# Mutating a minibinder against a Mesorhizobium plasmid stabilization protein

Target sequence: MSYRVFFSRSAEEDFLSIIDFIAADNPARAFSFVDDLQRRVVELLAAFPKSGRSYGSFRYTVFGNYVVAYDIDETSKAVYVLLVSEGHRLWREVLDGRT

Starting minibinder: MKKEFLKIVRIAYKFILLLADHEQKYSDDPELIKLYEKERKIAKKIVKEGEKVLEEGKDAFIEYLEKFRGNDLLNEFINDIKKEVKK

Structure prediction before any mutation:
């Protein structure tokens, strides 16, 4: 049985910000990029939620240039994606401010 | 035009998130999974083709969108786009 993967409102806004940034040049490319990223996130975290590195009570994993930070609820077998950020940004400070 | 169409792309992405949630919820129903994959392809088609159609006019774009009506989730997505265009 796999985990259910949910995206927080803040994580959804992170995806929308990525779309805004890329779509200035190519809306179809922006859409395809975030669709592919979202599908890869769900695929990995539904099957292997504990594969990410620890950050306090959270975990994170990397997809290309992007960090995906999330929380695992073992009782409900759910993964909550809390942040999607370029890895060079101060994403730890952003994540701490959301939680 | 690009700014206006970006709002439609954002609506399409929220629809993809909703489909992803349903794909997980109903993962043991292969007919529903086929349906959601088809609806994902429709969203991609609208994003790929939609800007040029919208350049022809709002009425042309609304007519174009009506071709894609289907089940409840897809219909709500289409309605959301129509609301945005009519602003």
């Amino acid at each position: 049985m796999s985990y259910r993967v949910f995206f927080s409102r803040s994580a959804e806004e992170d995806f929308l910000s990525i779309i805004d940034f890329i779509a200035a040049d190519n809306p179809a490319r922006a859409f395809s990029f975030v669709d592919d990223l979202q599908r890869r996130v769900v695929e990995l975290l539904a099957a292997f939620p504990k594969s990410g590195r620890s950050y306090g009570s959270f975990r994170y994993t990397v997809f290309g240039n992007y960090v995906v930070a999330y929380d695992i609820d073992e009782t409900s077998k759910a993964v909550y994606v809390l942040l999607v950020s370029e890895g060079h940004r101060l994403w730890r400070e952003v994540l701490d401010g959301r939680t | 035009m690009k700014k206006e169409f970006l709002k439609i792309v954002r609506i399409a992405y929220k629809f993809i998130l909703l489909l992803a949630d349903h794909e997980q919820k109903y993962s043991d129903d292969p007919e529903l999974i086929k349906l959601y994959e088809k609806e994902r392809k429709i969203a991609k088609k609208i994003v790929k083709e939609g800007e040029k159609v919208l350049e022809e006019g709002k009425d042309a774009f609304i007519e174009y969108l009506e071709k894609f009506r289907g089940n409840d989730l897809l219909n709500e997505f289409i309605n959301d786009i129509k609301k945005e265009v009519k602003k």

The site on this plasmid stabilization protein combined a largely hydrophobic helical face (Phe15, Leu16, Ile19, Pro27, Phe31, Val34), polar neighbors (Asp20, Asp35, Gln38, Arg39) and a strand running from Arg4 to Phe7. The binder met it with its first two helices.

The structures, and every verdict on whether binding rose, fell or held, came from computation rather than experiment. All mutations were in the binder, and each variant was compared with the baseline, the best design up to then.

## Arginine 10 to valine, leucine 17 to proline, arginine 40 to tyrosine

Arg10 had formed salt bridges with target Glu13 and Asp20, Leu17 had touched target Glu12 and Gln38, and Arg40 had paired with target Asp35. The modelled interaction got much weaker, with no reliable pose. Proline probably disrupted the first helix, though the lost charges could also have mattered.

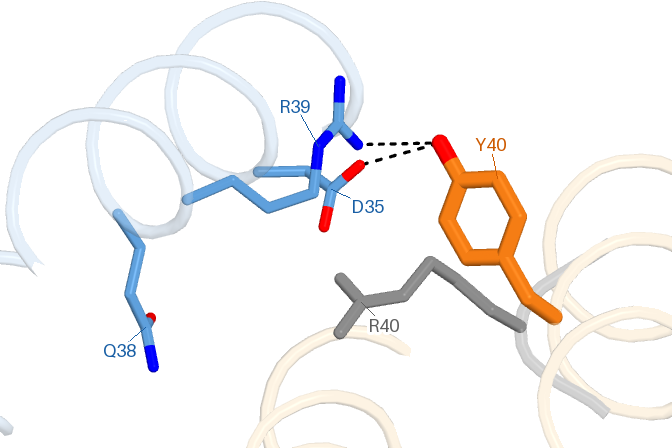
Arginine 40 to tyrosine near target Asp35, Gln38 and Arg39, with the old side chain gray, the new one orange and target residues blue. Only one of the repeated predictions is pictured each time, with dashes for its possible hydrogen bonds; some don't hold up in repeat predictions, and the text doesn't count them.

## Alanine 12 to arginine

Ala12 had rested against target Phe31. This mutation was predicted to diminish binding sharply, and the binder could not be placed with confidence. A long, charged side chain probably could not fit where a methyl group had met the ring.

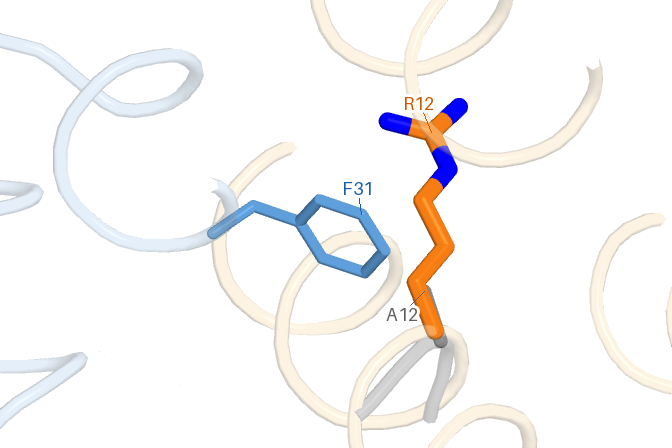
Alanine 12 to arginine beside target Phe31.

## Phenylalanine 5 to asparagine, lysine 14 to methionine, glutamine 24 to leucine

Phe5 had touched target Pro27, Lys14 had grazed target Leu16, and Gln24 had hydrogen-bonded to the backbone of target Val5. The result was a large predicted loss. Asn5 and Met14 touched the same partners, but Leu24 met target Phe6 without the hydrogen bond. Losing that bond, along with salt bridges to target Arg4 and Asp35, may have contributed.

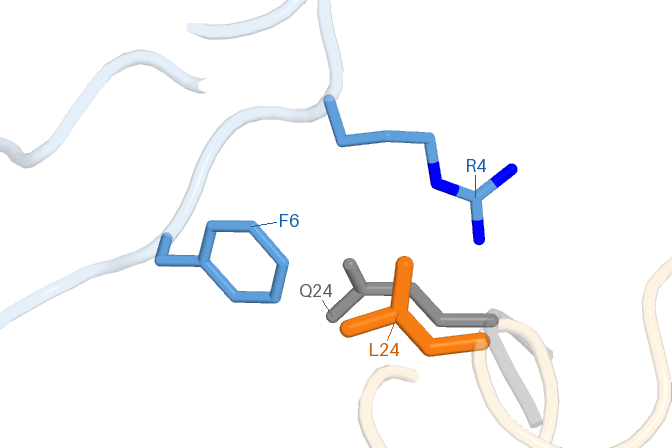
Glutamine 24 to leucine near target Arg4 and Phe6, with the old binder overlaid on the new pose.

## Valine 9 to tryptophan

Val9 had leaned on target Phe31. The variant was predicted to bind far worse. Trp9 reached target Ile19, Ala23 and Pro27 instead, suggesting that the indole was too bulky for valine's place.

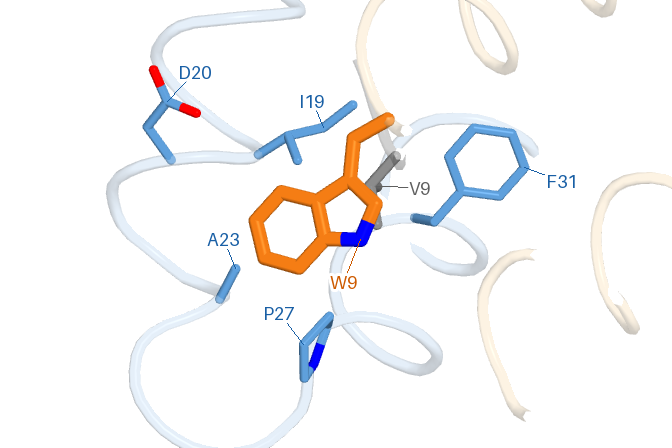
Valine 9 to tryptophan among target Ile19, Ala23, Pro27 and Phe31.

## Glutamine 24 to serine

Besides its hydrogen bond, Gln24 had lain against target Val5 and Val42. The modelled interaction got stronger, making this the new baseline. Ser24 kept the bond to Val5, added one through its backbone to target Arg4 and touched target Phe6. The shorter side chain probably let the helix approach the strand, outweighing lost salt bridges to target Arg4 and Arg39.

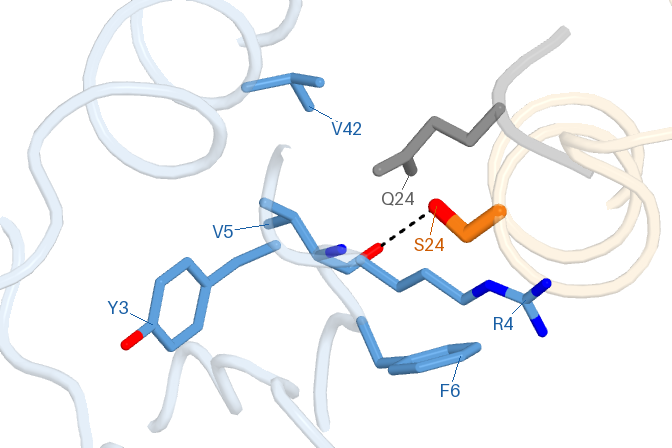
Glutamine 24 to serine beside target Arg4, Val5, Phe6 and Val42.

## Alanine 20 to serine, aspartate 21 to tyrosine, lysine 44 to glutamate

Ala20 and Asp21 had only brushed target Gln38 and Phe6, respectively, while Lys44 had paired with target Asp35. Together the mutations gave a predicted gain and were carried forward. Ser20 hydrogen-bonded to Gln38, Tyr21 lay against Phe6, and binder Glu37 regained its salt bridge with target Arg39. Glu44 gave up the Asp35 pairing. The new contacts plausibly compensated, but no mutation could be credited alone.

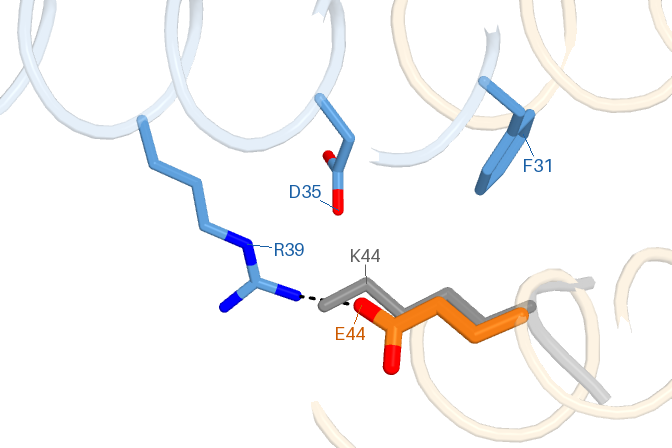
Lysine 44 to glutamate near target Phe31, Asp35 and Arg39.

## Valine 47 to leucine

Val47 had sat against target Ala28 and Phe31. Predicted binding fell steeply. Leu47 kept only Phe31, and binder Val9 lost its own contact with that ring. The longer side chain may have wedged the surfaces apart.

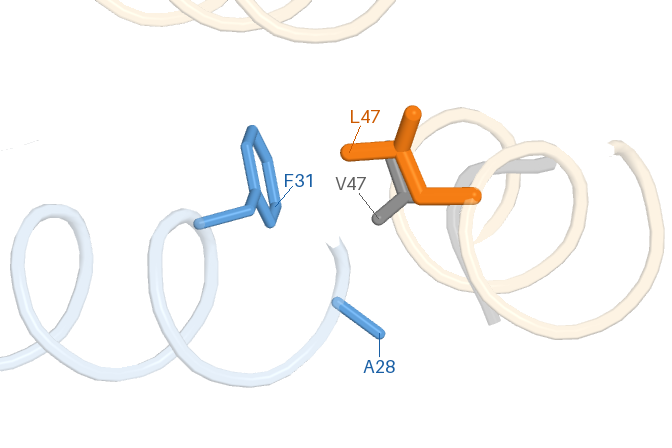
Valine 47 to leucine beside target Ala28 and Phe31.

## Tyrosine 13 to glutamate, leucine 17 to tyrosine, serine 24 to proline

Tyr13 had covered target Phe15, Leu16, Ile19, Phe31, Val34 and Asp35. Leu17 had touched target Glu12, and Ser24 had bonded to the strand. The variant was predicted to bind much worse and had no dependable pose. A charge in the hydrophobic patch, crowding at 17 and proline in a helix were all plausible causes.

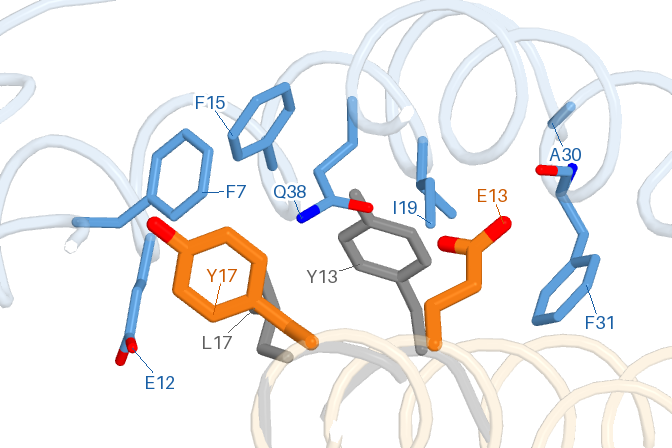
Tyrosine 13 to glutamate and leucine 17 to tyrosine, overlaid on the earlier design's pose near target Glu12, Phe15, Ile19 and Phe31.

## Leucine 17 to phenylalanine

Leu17 had contacted target Glu12. This single mutation brought a large predicted loss. Phe17 also reached target Phe7, Phe15 and Gln38, but binder Leu6 and Val9 lost target Ala23 and Pro27. The ring may have levered the helix's other end away.

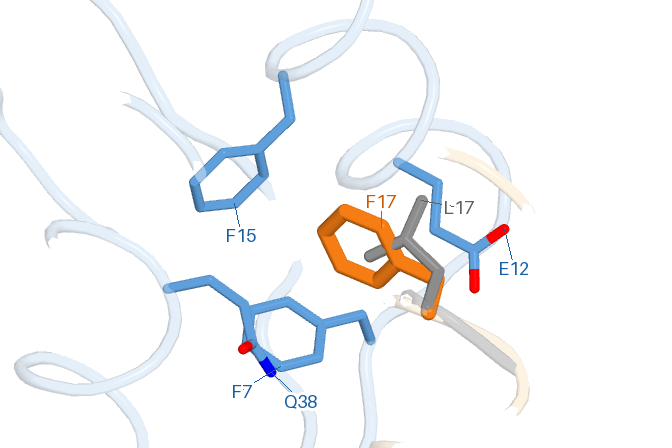
Leucine 17 to phenylalanine among target Phe7, Glu12, Phe15 and Gln38.

## Valine 9 to isoleucine, arginine 10 to valine

Val9 had touched target Pro27 and Phe31, and Arg10 had paired with target Asp20. The modelled interaction weakened greatly. Ile9 kept both partners, whereas Val10 hardly reached the target. The missing salt bridge was the likelier cause, though crowding by isoleucine remained possible.

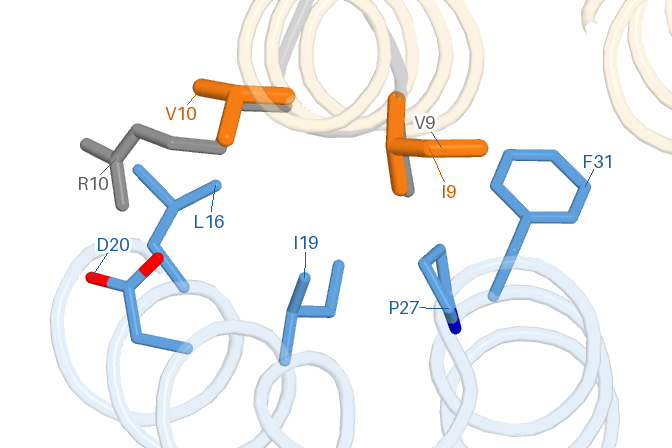
Valine 9 to isoleucine and arginine 10 to valine near target Leu16, Asp20, Pro27 and Phe31.

## Alanine 12 to asparagine, serine 24 to aspartate

Ala12 had met target Phe31, and Ser24 had bonded to target Val5. The pair was predicted to diminish binding severely. Asp24 traded that bond for a salt bridge with target Arg4. Asn12 still touched Phe31, but binder Val9 and Tyr13 no longer did, hinting that the larger, polar residue displaced its neighbors.

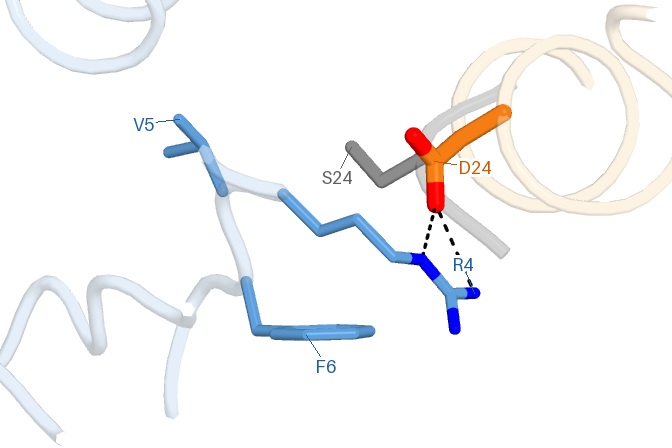
Serine 24 to aspartate beside target Arg4, Val5 and Phe6.

## Leucine 6 to phenylalanine, lysine 14 to arginine, arginine 40 to phenylalanine

Leu6 and Lys14 had touched target Ala23 and Leu16, respectively, while Arg40 had bonded to target Asp35 and Gln38. A large predicted loss followed. Phe6 and Arg14 kept their partners, but Phe40 merely grazed target Arg39, so arginine's lost polar bonds were the leading suspect.

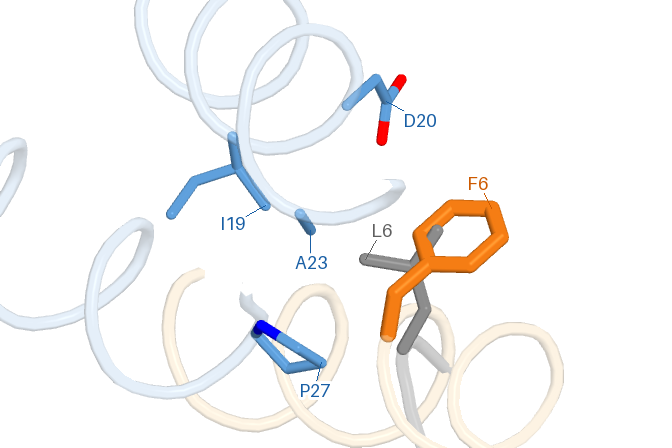
Leucine 6 to phenylalanine near target Ile19, Asp20, Ala23 and Pro27.

## Tyrosine 13 to alanine, serine 20 to isoleucine, glutamate 44 to lysine

Tyr13 had filled the hydrophobic patch, Ser20 had bonded to target Gln38, and Glu44 had skimmed target Phe31. The variant was predicted to bind worse. Ala13 retained only Phe31, and Ile20 touched target Phe7 and Gln38 without hydrogen bonding. Lys44 restored the salt bridge to target Asp35, apparently too little compensation.

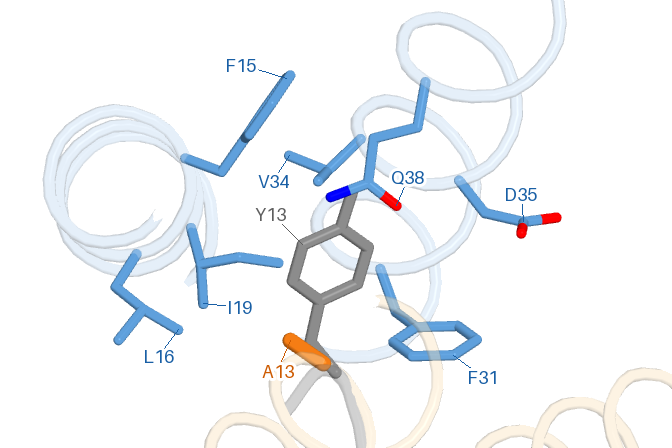
Tyrosine 13 to alanine near target Phe15, Leu16, Ile19, Phe31 and Val34.

## Tyrosine 13 to arginine, serine 20 to alanine

Tyr13 had spanned the patch from target Phe15 to Phe31, with Ser20 bonded to target Gln38. The modelled interaction got far weaker. Arg13 bonded to target Asp35 and Gln38 but left both phenylalanines, and Ala20 could not replace serine's hydrogen bond. Bringing charge into this greasy patch probably cost more than the salt bridge repaid.

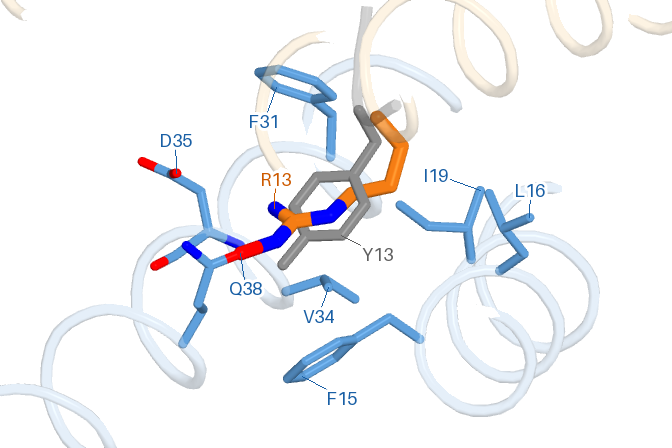
Tyrosine 13 to arginine near target Phe15, Phe31, Asp35 and Gln38.

## Histidine 22 to leucine

His22 had made no lasting contact with the target. Predicted binding was essentially unchanged, and the baseline stayed. Leu22 also remained clear of the target, which probably explained the indifference.

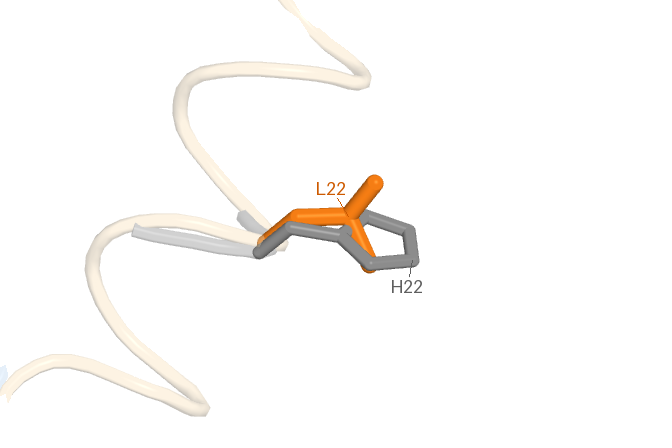
Histidine 22 to leucine, with no target residue near enough to draw.

## Tyrosine 13 to methionine, lysine 52 to glutamate

Tyr13 had occupied the hydrophobic patch, while Lys52 had lain away from the interface. The pair was predicted to boost binding and became the baseline. Met13 kept tyrosine's partners except target Phe15, while binder Val9 gained target Ile19 and binder Leu17 gained target Gln38. Flexible methionine may have let the helix settle better. Glu52 made no steady contact, but an effect of its charge could not be excluded.

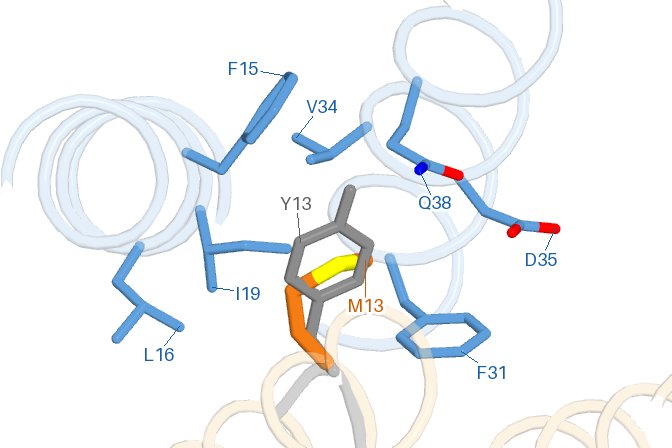
Tyrosine 13 to methionine near target Phe15, Leu16, Ile19, Phe31 and Val34.

## Leucine 6 to valine

Leu6 had rested on target Ala23. The modelled interaction held about level, so leucine stayed. Val6 touched target Ala23 and Pro27, suggesting that either aliphatic residue suited this edge of the site.

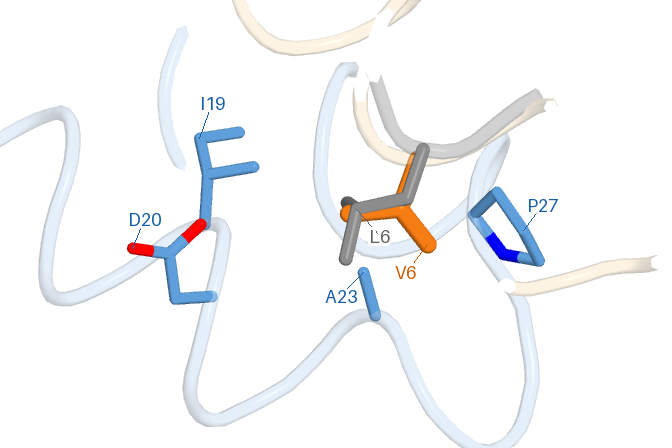
Leucine 6 to valine near target Ala23 and Pro27.

## Serine 20 to histidine, valine 47 to arginine

Ser20 had bonded to target Gln38, and Val47 had touched target Ala28 and Phe31. This was a predicted loss. His20 kept its bond and added contacts with target Val5, Phe7 and Val42, but binder Ser24 and Arg40 lost hydrogen bonds to target Arg4 and Gln38. Arg47, like leucine earlier, lost Ala28. Either larger residue could have disturbed the fit.

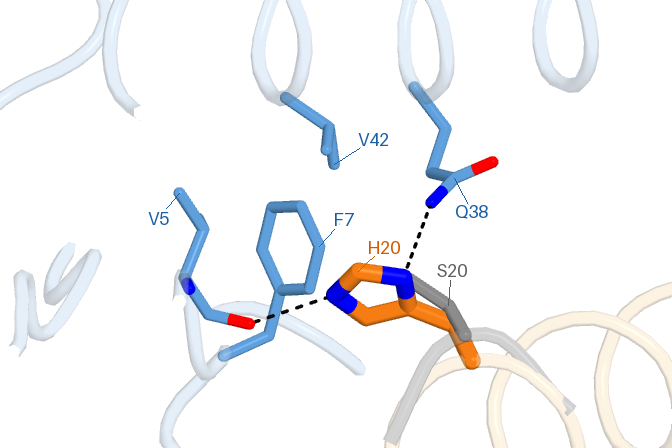
Serine 20 to histidine among target Val5, Phe7, Gln38 and Val42.

## Methionine 13 to alanine, leucine 17 to methionine

Met13 had filled the patch, and Leu17 had touched target Glu12, Phe15 and Gln38. The variant was predicted to bind worse. Met17 added target Phe7, but Ala13 reached only target Ile19, and binder Val9 lost target Pro27 and Phe31. Alanine probably left the patch underfilled again.

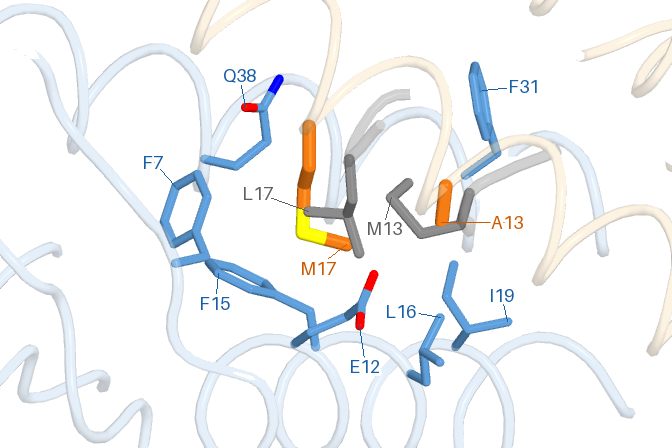
Methionine 13 to alanine and leucine 17 to methionine near target Phe7, Phe15, Ile19 and Phe31.

## The design and its target

The best design carried Met13, Ser20, Tyr21, Ser24, Glu44 and Glu52. It had a confidently modelled interface and was predicted to bind far better than the start.

Final sequence: MKKEFLKIVRIAMKFILLLSYHESKYSDDPELIKLYEKERKIAEKIVKEGEEVLEEGKDAFIEYLEKFRGNDLLNEFINDIKKEVKK

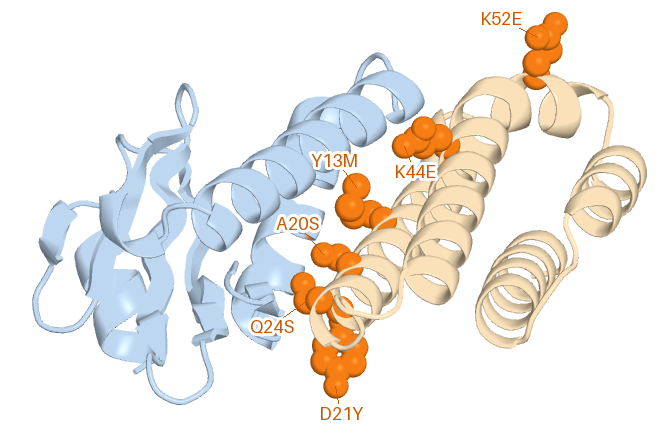
The final complex, with the target pale blue, the binder pale orange and side chains differing from the start as orange spheres.

The predictions favored a close hydrophobic fit around target Phe31: valine at binder positions 9 and 47, alanine at 12, and a long, uncharged side chain at 13, with leucine beside it at 17. Around that core they favored serines at binder positions 20 and 24, bonding to target Gln38 and the strand, and arginines at 10 and 40, pairing with target Asp20 and Asp35. Binder Tyr21 lay against target Phe6 and Glu44 paired with target Arg39 in the final model, though neither was tested alone.

The predictions argued against extra bulk at binder positions 9, 12, 17 and 47 and, less directly, against charge or alanine at 13, helix prolines and removal of those arginines. Added contacts at one position were a poor guide when neighboring residues lost theirs.